A nanobody against an activator of Hsp90 ATPase homologue domain

The surface this binder covers is a group of strands flanked by part of a helix and by loops, where charged side chains lie among nonpolar ones. It belongs to an Activator of Hsp90 ATPase homologue 1/2-like C-terminal domain-containing protein from the Bacteroidota/Chlorobiota group. Every structure and binding effect described here is a model's prediction, not a laboratory measurement.

Target sequence: MAKKFKYNWKEFTLQAAFRGTPEKLFKMWTEPKLLCKWFLTGAKVELKKGGEYVFMWVNDAMESGKVLEVRKNSLFSFTFAGGKCDVKFRKSGKDCVVTLRQYGILTDESHKVGTHMGCQLGWTFFFANLKSVLESGTDLREFNPKHLKEGTVFY

Starting nanobody: DVQLQESGGGSVQAGGSLTLSCTASGLGYRRYLMGWYRQAPGKERELIATISDSGNTFYKDSVQGRFIITRDNTGDNTKSTVTLQMNRLKPEDTAVYYCNTLRVRTGDETWGQGTRVTVSS

Computed backbone of the complex, before any changes:
Amino acid sequence: MAKKFKYNWKEFTLQAAFRGTPEKLFKMWTEPKLLCKWFLTGAKVELKKGGEYVFMWVNDAMESGKVLEVRKNSLFSFTFAGGKCDVKFRKSGKDCVVTLRQYGILTDESHKVGTHMGCQLGWTFFFANLKSVLESGTDLREFNPKHLKEGTVFY
Amino acid sequence: DVQLQESGGGSVQAGGSLTLSCTASGLGYRRYLMGWYRQAPGKERELIATISDSGNTFYKDSVQGRFIITRDNTGDNTKSTVTLQMNRLKPEDTAVYYCNTLRVRTGDETWGQGTRVTVSS
Repeated sequence: MAKKFKYNWKEFTLQAAFRGTPEKLFKMWTEPKLLCKWFLTGAKVELKKGGEYVFMWVNDAMESGKVLEVRKNSLFSFTFAGGKCDVKFRKSGKDCVVTLRQYGILTDESHKVGTHMGCQLGWTFFFANLKSVLESGTDLREFNPKHLKEGTVFY
Repeated sequence: DVQLQESGGGSVQAGGSLTLSCTASGLGYRRYLMGWYRQAPGKERELIATISDSGNTFYKDSVQGRFIITRDNTGDNTKSTVTLQMNRLKPEDTAVYYCNTLRVRTGDETWGQGTRVTVSS
């Protein structure tokens, strides 16, 4: 029996439960004003297949891409970081289970570190921030320009 | 409150150029994502170009390479002027063009009244 598994550098999946309905969580992921409460500092989203989006984060980093698929309250799929993201929303009692799959990730060393590991780390922080915002009203992100300019505070 | 003053626009023949301008005032020390949308008759409003206060840009594929968005912020941080240089215009560029601001962090938007652009063949 082989004891080693082969890690799949082409994709990863994150999953968490959030207090709220699939409708509420779907809006948190698709409406620019709600995206700005936990994830972004600027957003534009044409929420339809083939629509365009622009995401901007606290450090003015920008990502643009295409909406790949929308199923109201259950799926938001979009291009991201050279690959794709599928965000699924499922009811679980009074909670919503959100599953993010990022896939189509290139497997050279720069993409393993910069995209696979980098995005997984970033999504993990923002999942936690989304939970904090929804359940306690506390935004964990750093907005003080002094701290952001020091280059050691990333979020 | 943010106020937008749009200028430019008009009629040109295919292949011509036009420049749109939008000055946003009432910004305070807040940061804004600014840009242009357009709406052709009977169609949905579409995002054309966006520029951040640090100069990062986005262009819709159909205008990439023909349109250039630039932004000039005043030194007192109370105004920004965004310019859309539209080159090699085609009849399908005919639309009302809307300046838009989105307040960084809150997502609150302000829209201009719109500027008509007509491109004849």

Residues are numbered sequentially along each chain, not by an antibody scheme, and CDR1, CDR2 and CDR3 are the nanobody's variable loops. Each variant makes one swap in the baseline, the best design so far, and is compared with it. The first baseline is the starting nanobody, which the model cannot place on the target with confidence.

What does N100Y do in CDR3?

Result: The variant scores below the baseline, so Asn100 stays. Tyrosine is much bulkier than asparagine, but neither design has a reliable pose, and contacts cannot explain the difference.

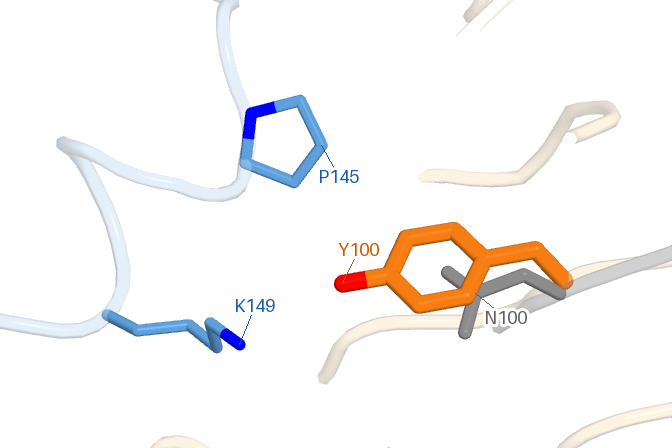
N100Y near target Pro145 and Lys149, with the old binder laid onto the new pose, the old side chain gray, the new one orange and target residues blue. In every panel, a dashed line is a polar contact in that particular model; the description keeps to bonds found in a majority of the models.

What does N56L do in CDR2?

Result: The swap is predicted to strengthen binding and is carried forward. The nanobody now has a confident pose, with its Leu56 resting against target Met62. Leucine probably suits that nonpolar methionine better than a polar amide does.

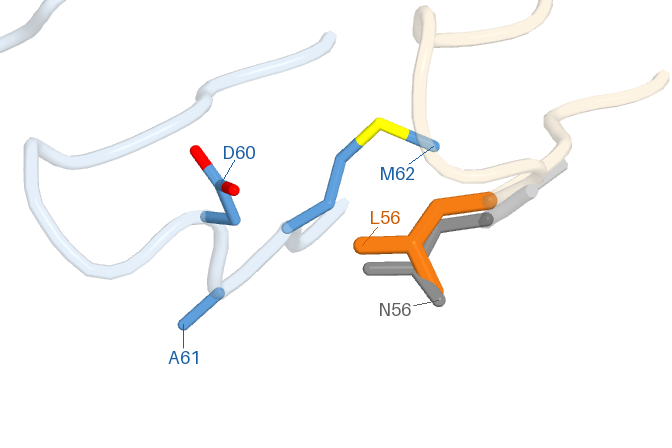
N56L beside target Asp60, Ala61 and Met62.

How does T57Y fare, one position along?

Result: It underperforms in silico and is dropped. Binder Thr57 only grazes target Met62, yet with tyrosine the placement becomes uncertain. So light a contact does little to explain the loss.

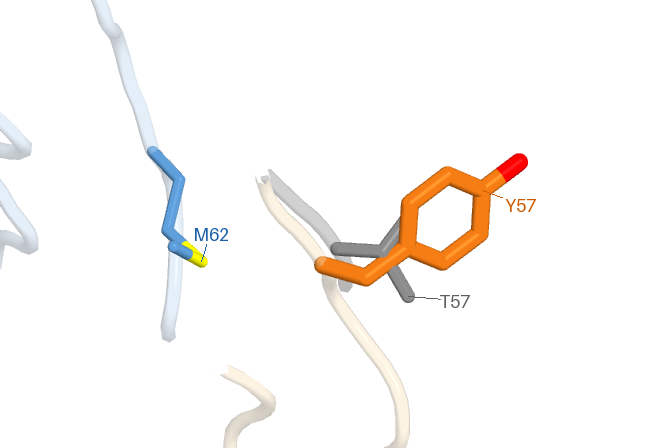
T57Y with target Met62.

What follows from R105A in CDR3?

Result: The variant is far less likely to bind, by the model, and Arg105 stays. This binder arginine lies against target Thr41 and Phe143, and its backbone hydrogen-bonds to that of Thr41. Alanine gives no dependable pose. Since it could make the same backbone bond, the missing side chain is the likelier cause.

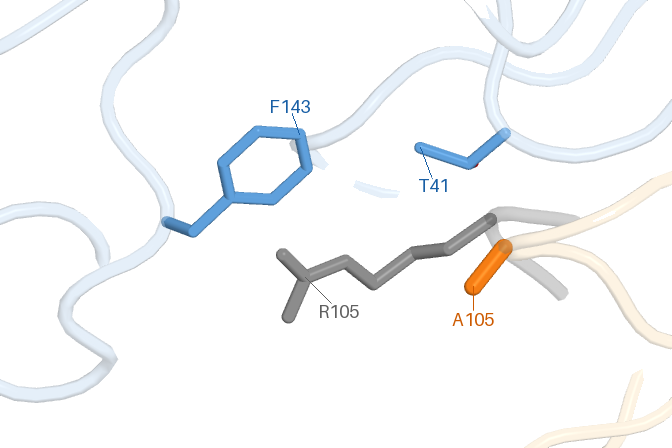
R105A laid onto the earlier design's pose, with target Thr41 and Phe143.

What happens with L56R in CDR2?

Result: It scores far below the baseline, which keeps Leu56. The leucine's packing against target Met62 gives way to an unresolved pose. Together with the asparagine comparison, this suggests that the spot prefers a nonpolar side chain to a polar or charged one.

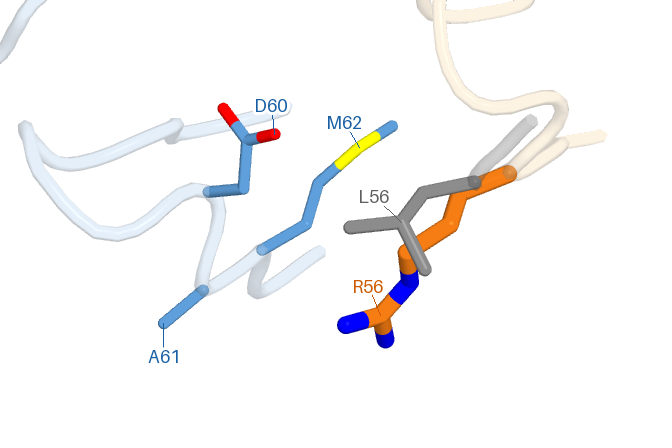
L56R beside target Asp60, Ala61 and Met62.

How does CDR1 respond to L33P?

Result: The swap is predicted to weaken binding greatly and is discarded. Binder Leu33 covers target Gly42 and Met56, whereas the proline variant cannot be placed reliably. Proline has less reach and restricts the backbone, and either property could be responsible.

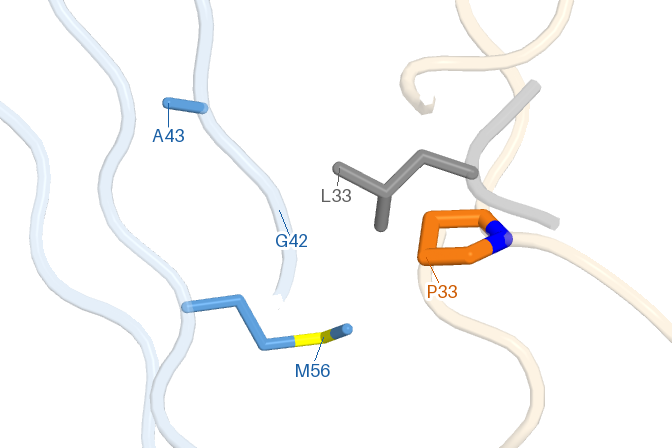
L33P laid onto the earlier design's pose, with target Gly42, Ala43 and Met56.

What does R105V do in CDR3?

Result: It scores below the baseline, so arginine remains. The pose loses its certainty, perhaps because short, branched valine cannot lie along target Thr41 and Phe143 as arginine does.

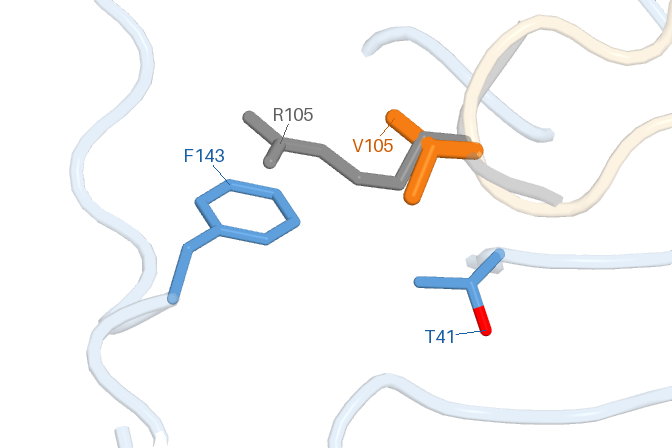
R105V with target Thr41 and Phe143.

How does R105T compare with the baseline?

Result: It underperforms by a wide margin in silico and is set aside. Threonine resembles valine in shape and likewise leaves the pose in doubt. Its hydroxyl apparently does not make up for arginine's reach toward target Phe143.

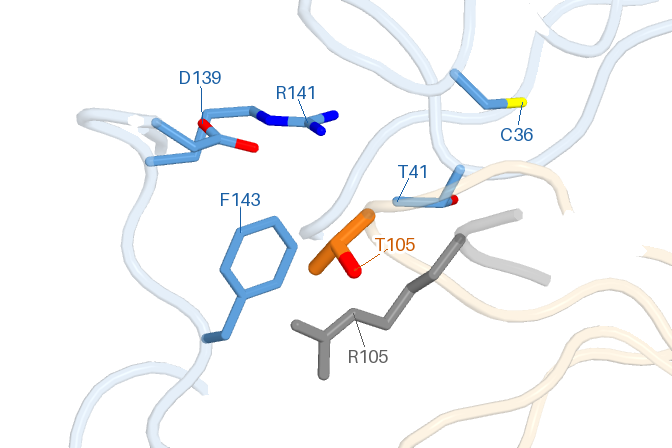
R105T among target Cys36, Thr41, Asp139, Arg141 and Phe143.

What is the effect of F58Y in CDR2?

Result: Predicted binding weakens sharply, and Phe58 is retained. The binder's ring sits against target Glu52, Val54 and Ser64, while the tyrosine variant has no trustworthy placement. Only a hydroxyl is added, which may crowd the site or be costly to bury.

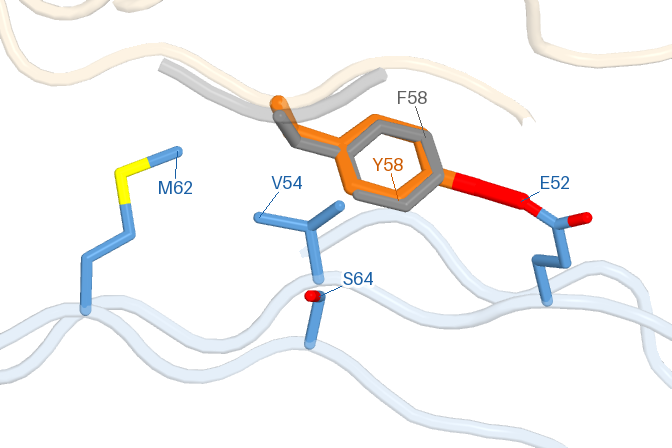
F58Y with target Glu52, Val54, Met62 and Ser64.

What about F58L at the same position?

Result: It scores far below the baseline and is not kept. Leucine is nonpolar too, but it does not sustain a confident pose. Taken with tyrosine, this suggests that the surface around target Val54 suits a flat ring with no polar tip.

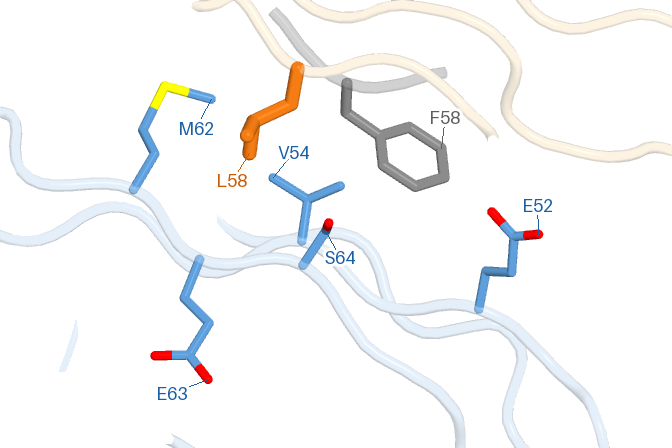
F58L with target Glu52, Val54, Met62, Glu63 and Ser64.

What comes of G107Y in CDR3?

Result: The model finds this variant much less likely to bind, so the baseline stands. Binder Gly107 just brushes target Lys33 and Cys36 on the helix, and tyrosine leaves the placement unsettled. There may be too little room for so large a side chain.

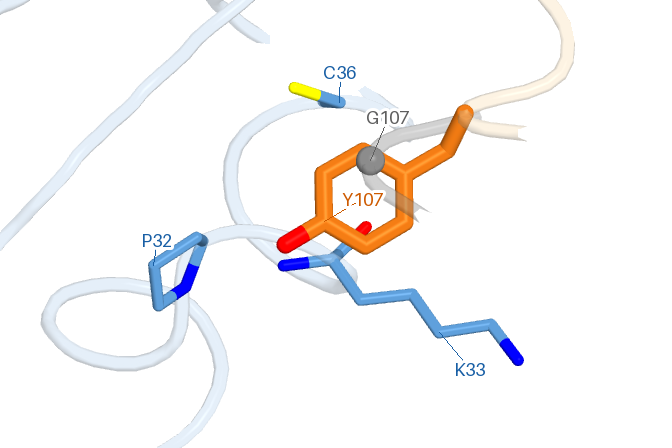
G107Y beside target Pro32, Lys33 and Cys36.

How does L102F fare in CDR3?

Result: It underperforms heavily in silico and is dropped. Binder Leu102 lies against target Gly42 and Lys44, but no reliable pose emerges with phenylalanine. The rigid ring may fit poorly so near the target's backbone.

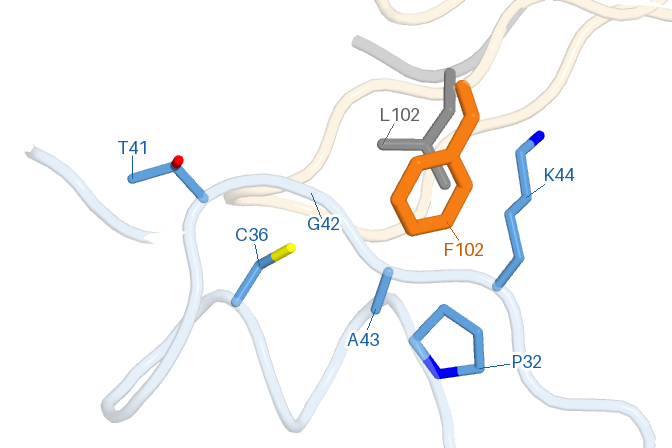
L102F laid onto the earlier design's pose, near target Gly42, Ala43 and Lys44.

How does L102E fare at that position?

Result: It outperforms the baseline in silico and is carried forward alongside Leu56. Where leucine offered only packing, binder Glu102 forms a salt bridge with target Lys44 and a hydrogen bond to the backbone of target Ala43. Matching these polar groups seems to be worth more than nonpolar bulk.

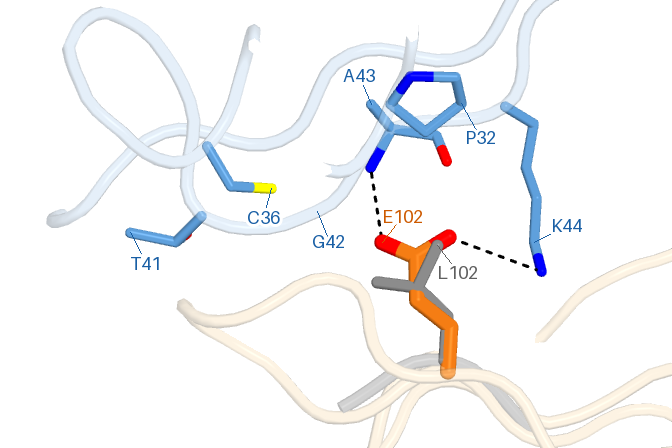
L102E near target Gly42, Ala43 and Lys44.

What does R105G do in this baseline's CDR3?

Result: The swap is predicted to weaken binding, and Arg105 stays. Glycine preserves the backbone hydrogen bond with target Thr41 but loses the packing against target Phe143. That supports a role for the long side chain, although glycine may also loosen the loop.

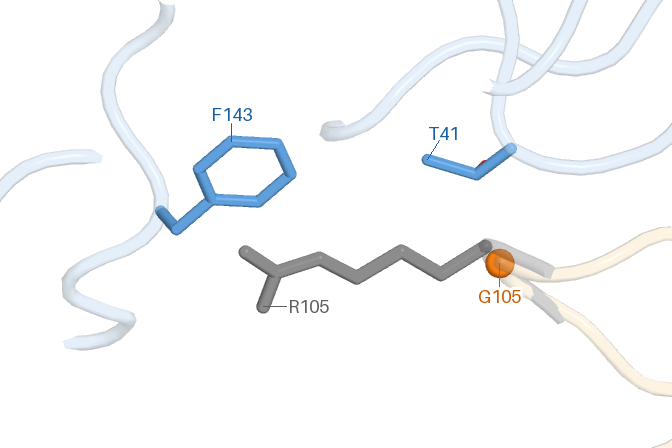
R105G with target Thr41 and Phe143.

What comes of G107A in CDR3?

Result: It scores far above the baseline, and Ala107 joins Leu56 and Glu102. Glycine only skimmed target Lys33 and Cys36, whereas alanine settles against target Pro32 and Lys33. Its methyl group probably fills a small gap by the helix, and it may also steady the loop.

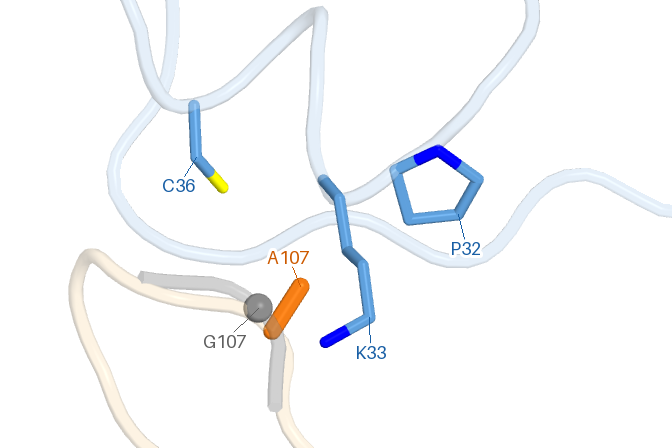
G107A beside target Pro32, Lys33 and Cys36.

What happens with A107L?

Result: Predicted binding is much weaker, so Ala107 stays. Leucine keeps contact with target Pro32 and Lys33 and extends to Cys36 and Gly42, but the interface suffers elsewhere. Binder Leu33 loses its packing against target Gly42, binder Glu44 its salt bridge with target Lys48, and binder Glu102 its hydrogen bond to target Ala43. Binder Asp53 also comes close to the like-charged target Asp60. The extra bulk appears to nudge the nanobody out of its fit.

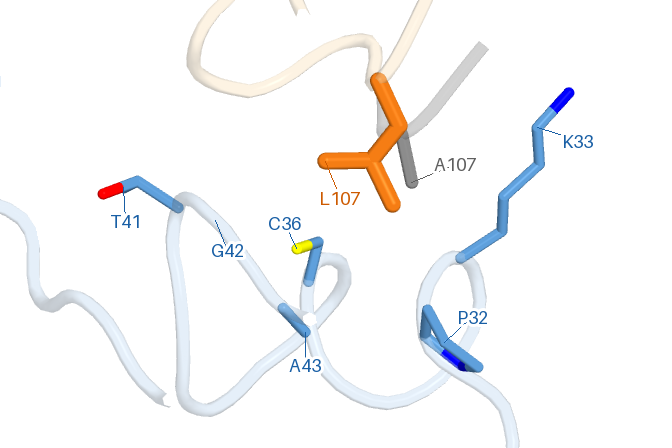
A107L among target Pro32, Lys33, Cys36 and Gly42.

What is the effect of T57L in CDR2?

Result: The variant scores about level with the baseline, which keeps Thr57. Leucine, like threonine, makes only glancing contact with target Met62. A more nonpolar side chain seems to add little when it hardly meets the target.

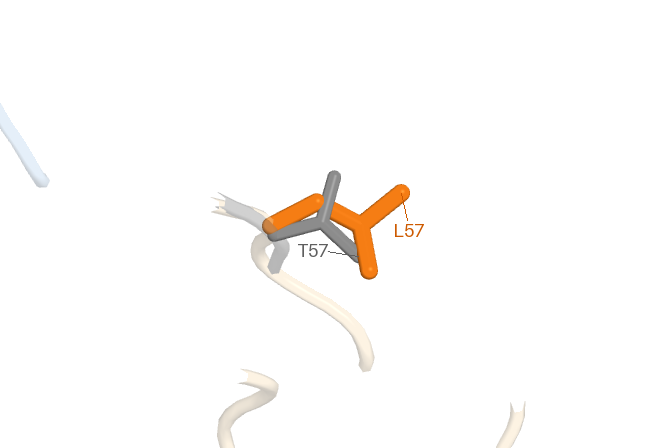
T57L, with no target residue close enough to be drawn.

How does CDR3 respond to V104D?

Result: The variant is far less likely to bind, by the model, and Val104 is retained. The valine nestles against target Thr41 and Met56, while with aspartate the nanobody adopts a different pose, in which Asp104 hydrogen-bonds to target His111. Burying a charge against the methionine is probably unfavorable, and the new bond belongs to a poorer arrangement overall.

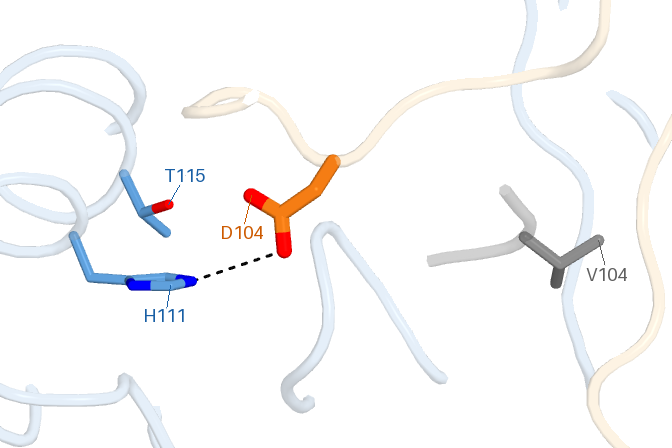
V104D near target His111 and Thr115, with the old binder laid onto the new pose.

The best design overall combines N56L, L102E and G107A. It scores far above the starting nanobody, and its interface is predicted with confidence.

Final nanobody: DVQLQESGGGSVQAGGSLTLSCTASGLGYRRYLMGWYRQAPGKERELIATISDSGLTFYKDSVQGRFIITRDNTGDNTKSTVTLQMNRLKPEDTAVYYCNTERVRTADETWGQGTRVTVSS

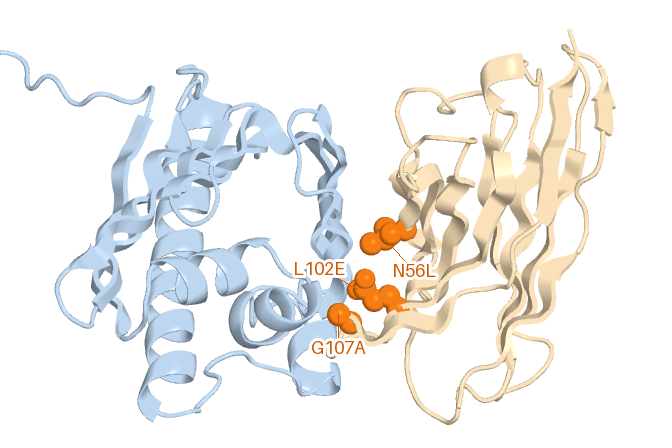
The whole final complex, with the target pale blue, the binder pale orange and the side chains that differ from the start as orange spheres.

Against this target, the predictions favor closely fitted nonpolar side chains over the strands. Binder Leu33 and Val104 share target Met56, binder Leu56 meets target Met62, and binder Phe58 lies over target Val54 and its neighbors. In CDR3 they also favor a long side chain at 105, where arginine reaches target Phe143, and a small one at 107, where alanine fits against target Pro32 and Lys33.

Around this packing, they favor complementary charges. Binder position 102 does best with glutamate, which engages target Lys44 together with binder Asn100 and Glu109. Further salt bridges join binder Arg31 to target Asp60 and binder Asp108 to target Lys33, while the binder's framework residues Glu44, Lys60 and Asp61 pair with target Lys48, Glu52 and Lys66, respectively. Of these charged positions only 102 is varied, so the worth of the others is untested.

The predictions argue against polar or charged residues at binder position 56, aspartate at 104, proline at 33, shorter side chains at 105 and even modest changes to Phe58. They also disfavor tyrosine at 57 or 100, phenylalanine at 102 and bulk at 107, where added local contact can come at the cost of the wider interface.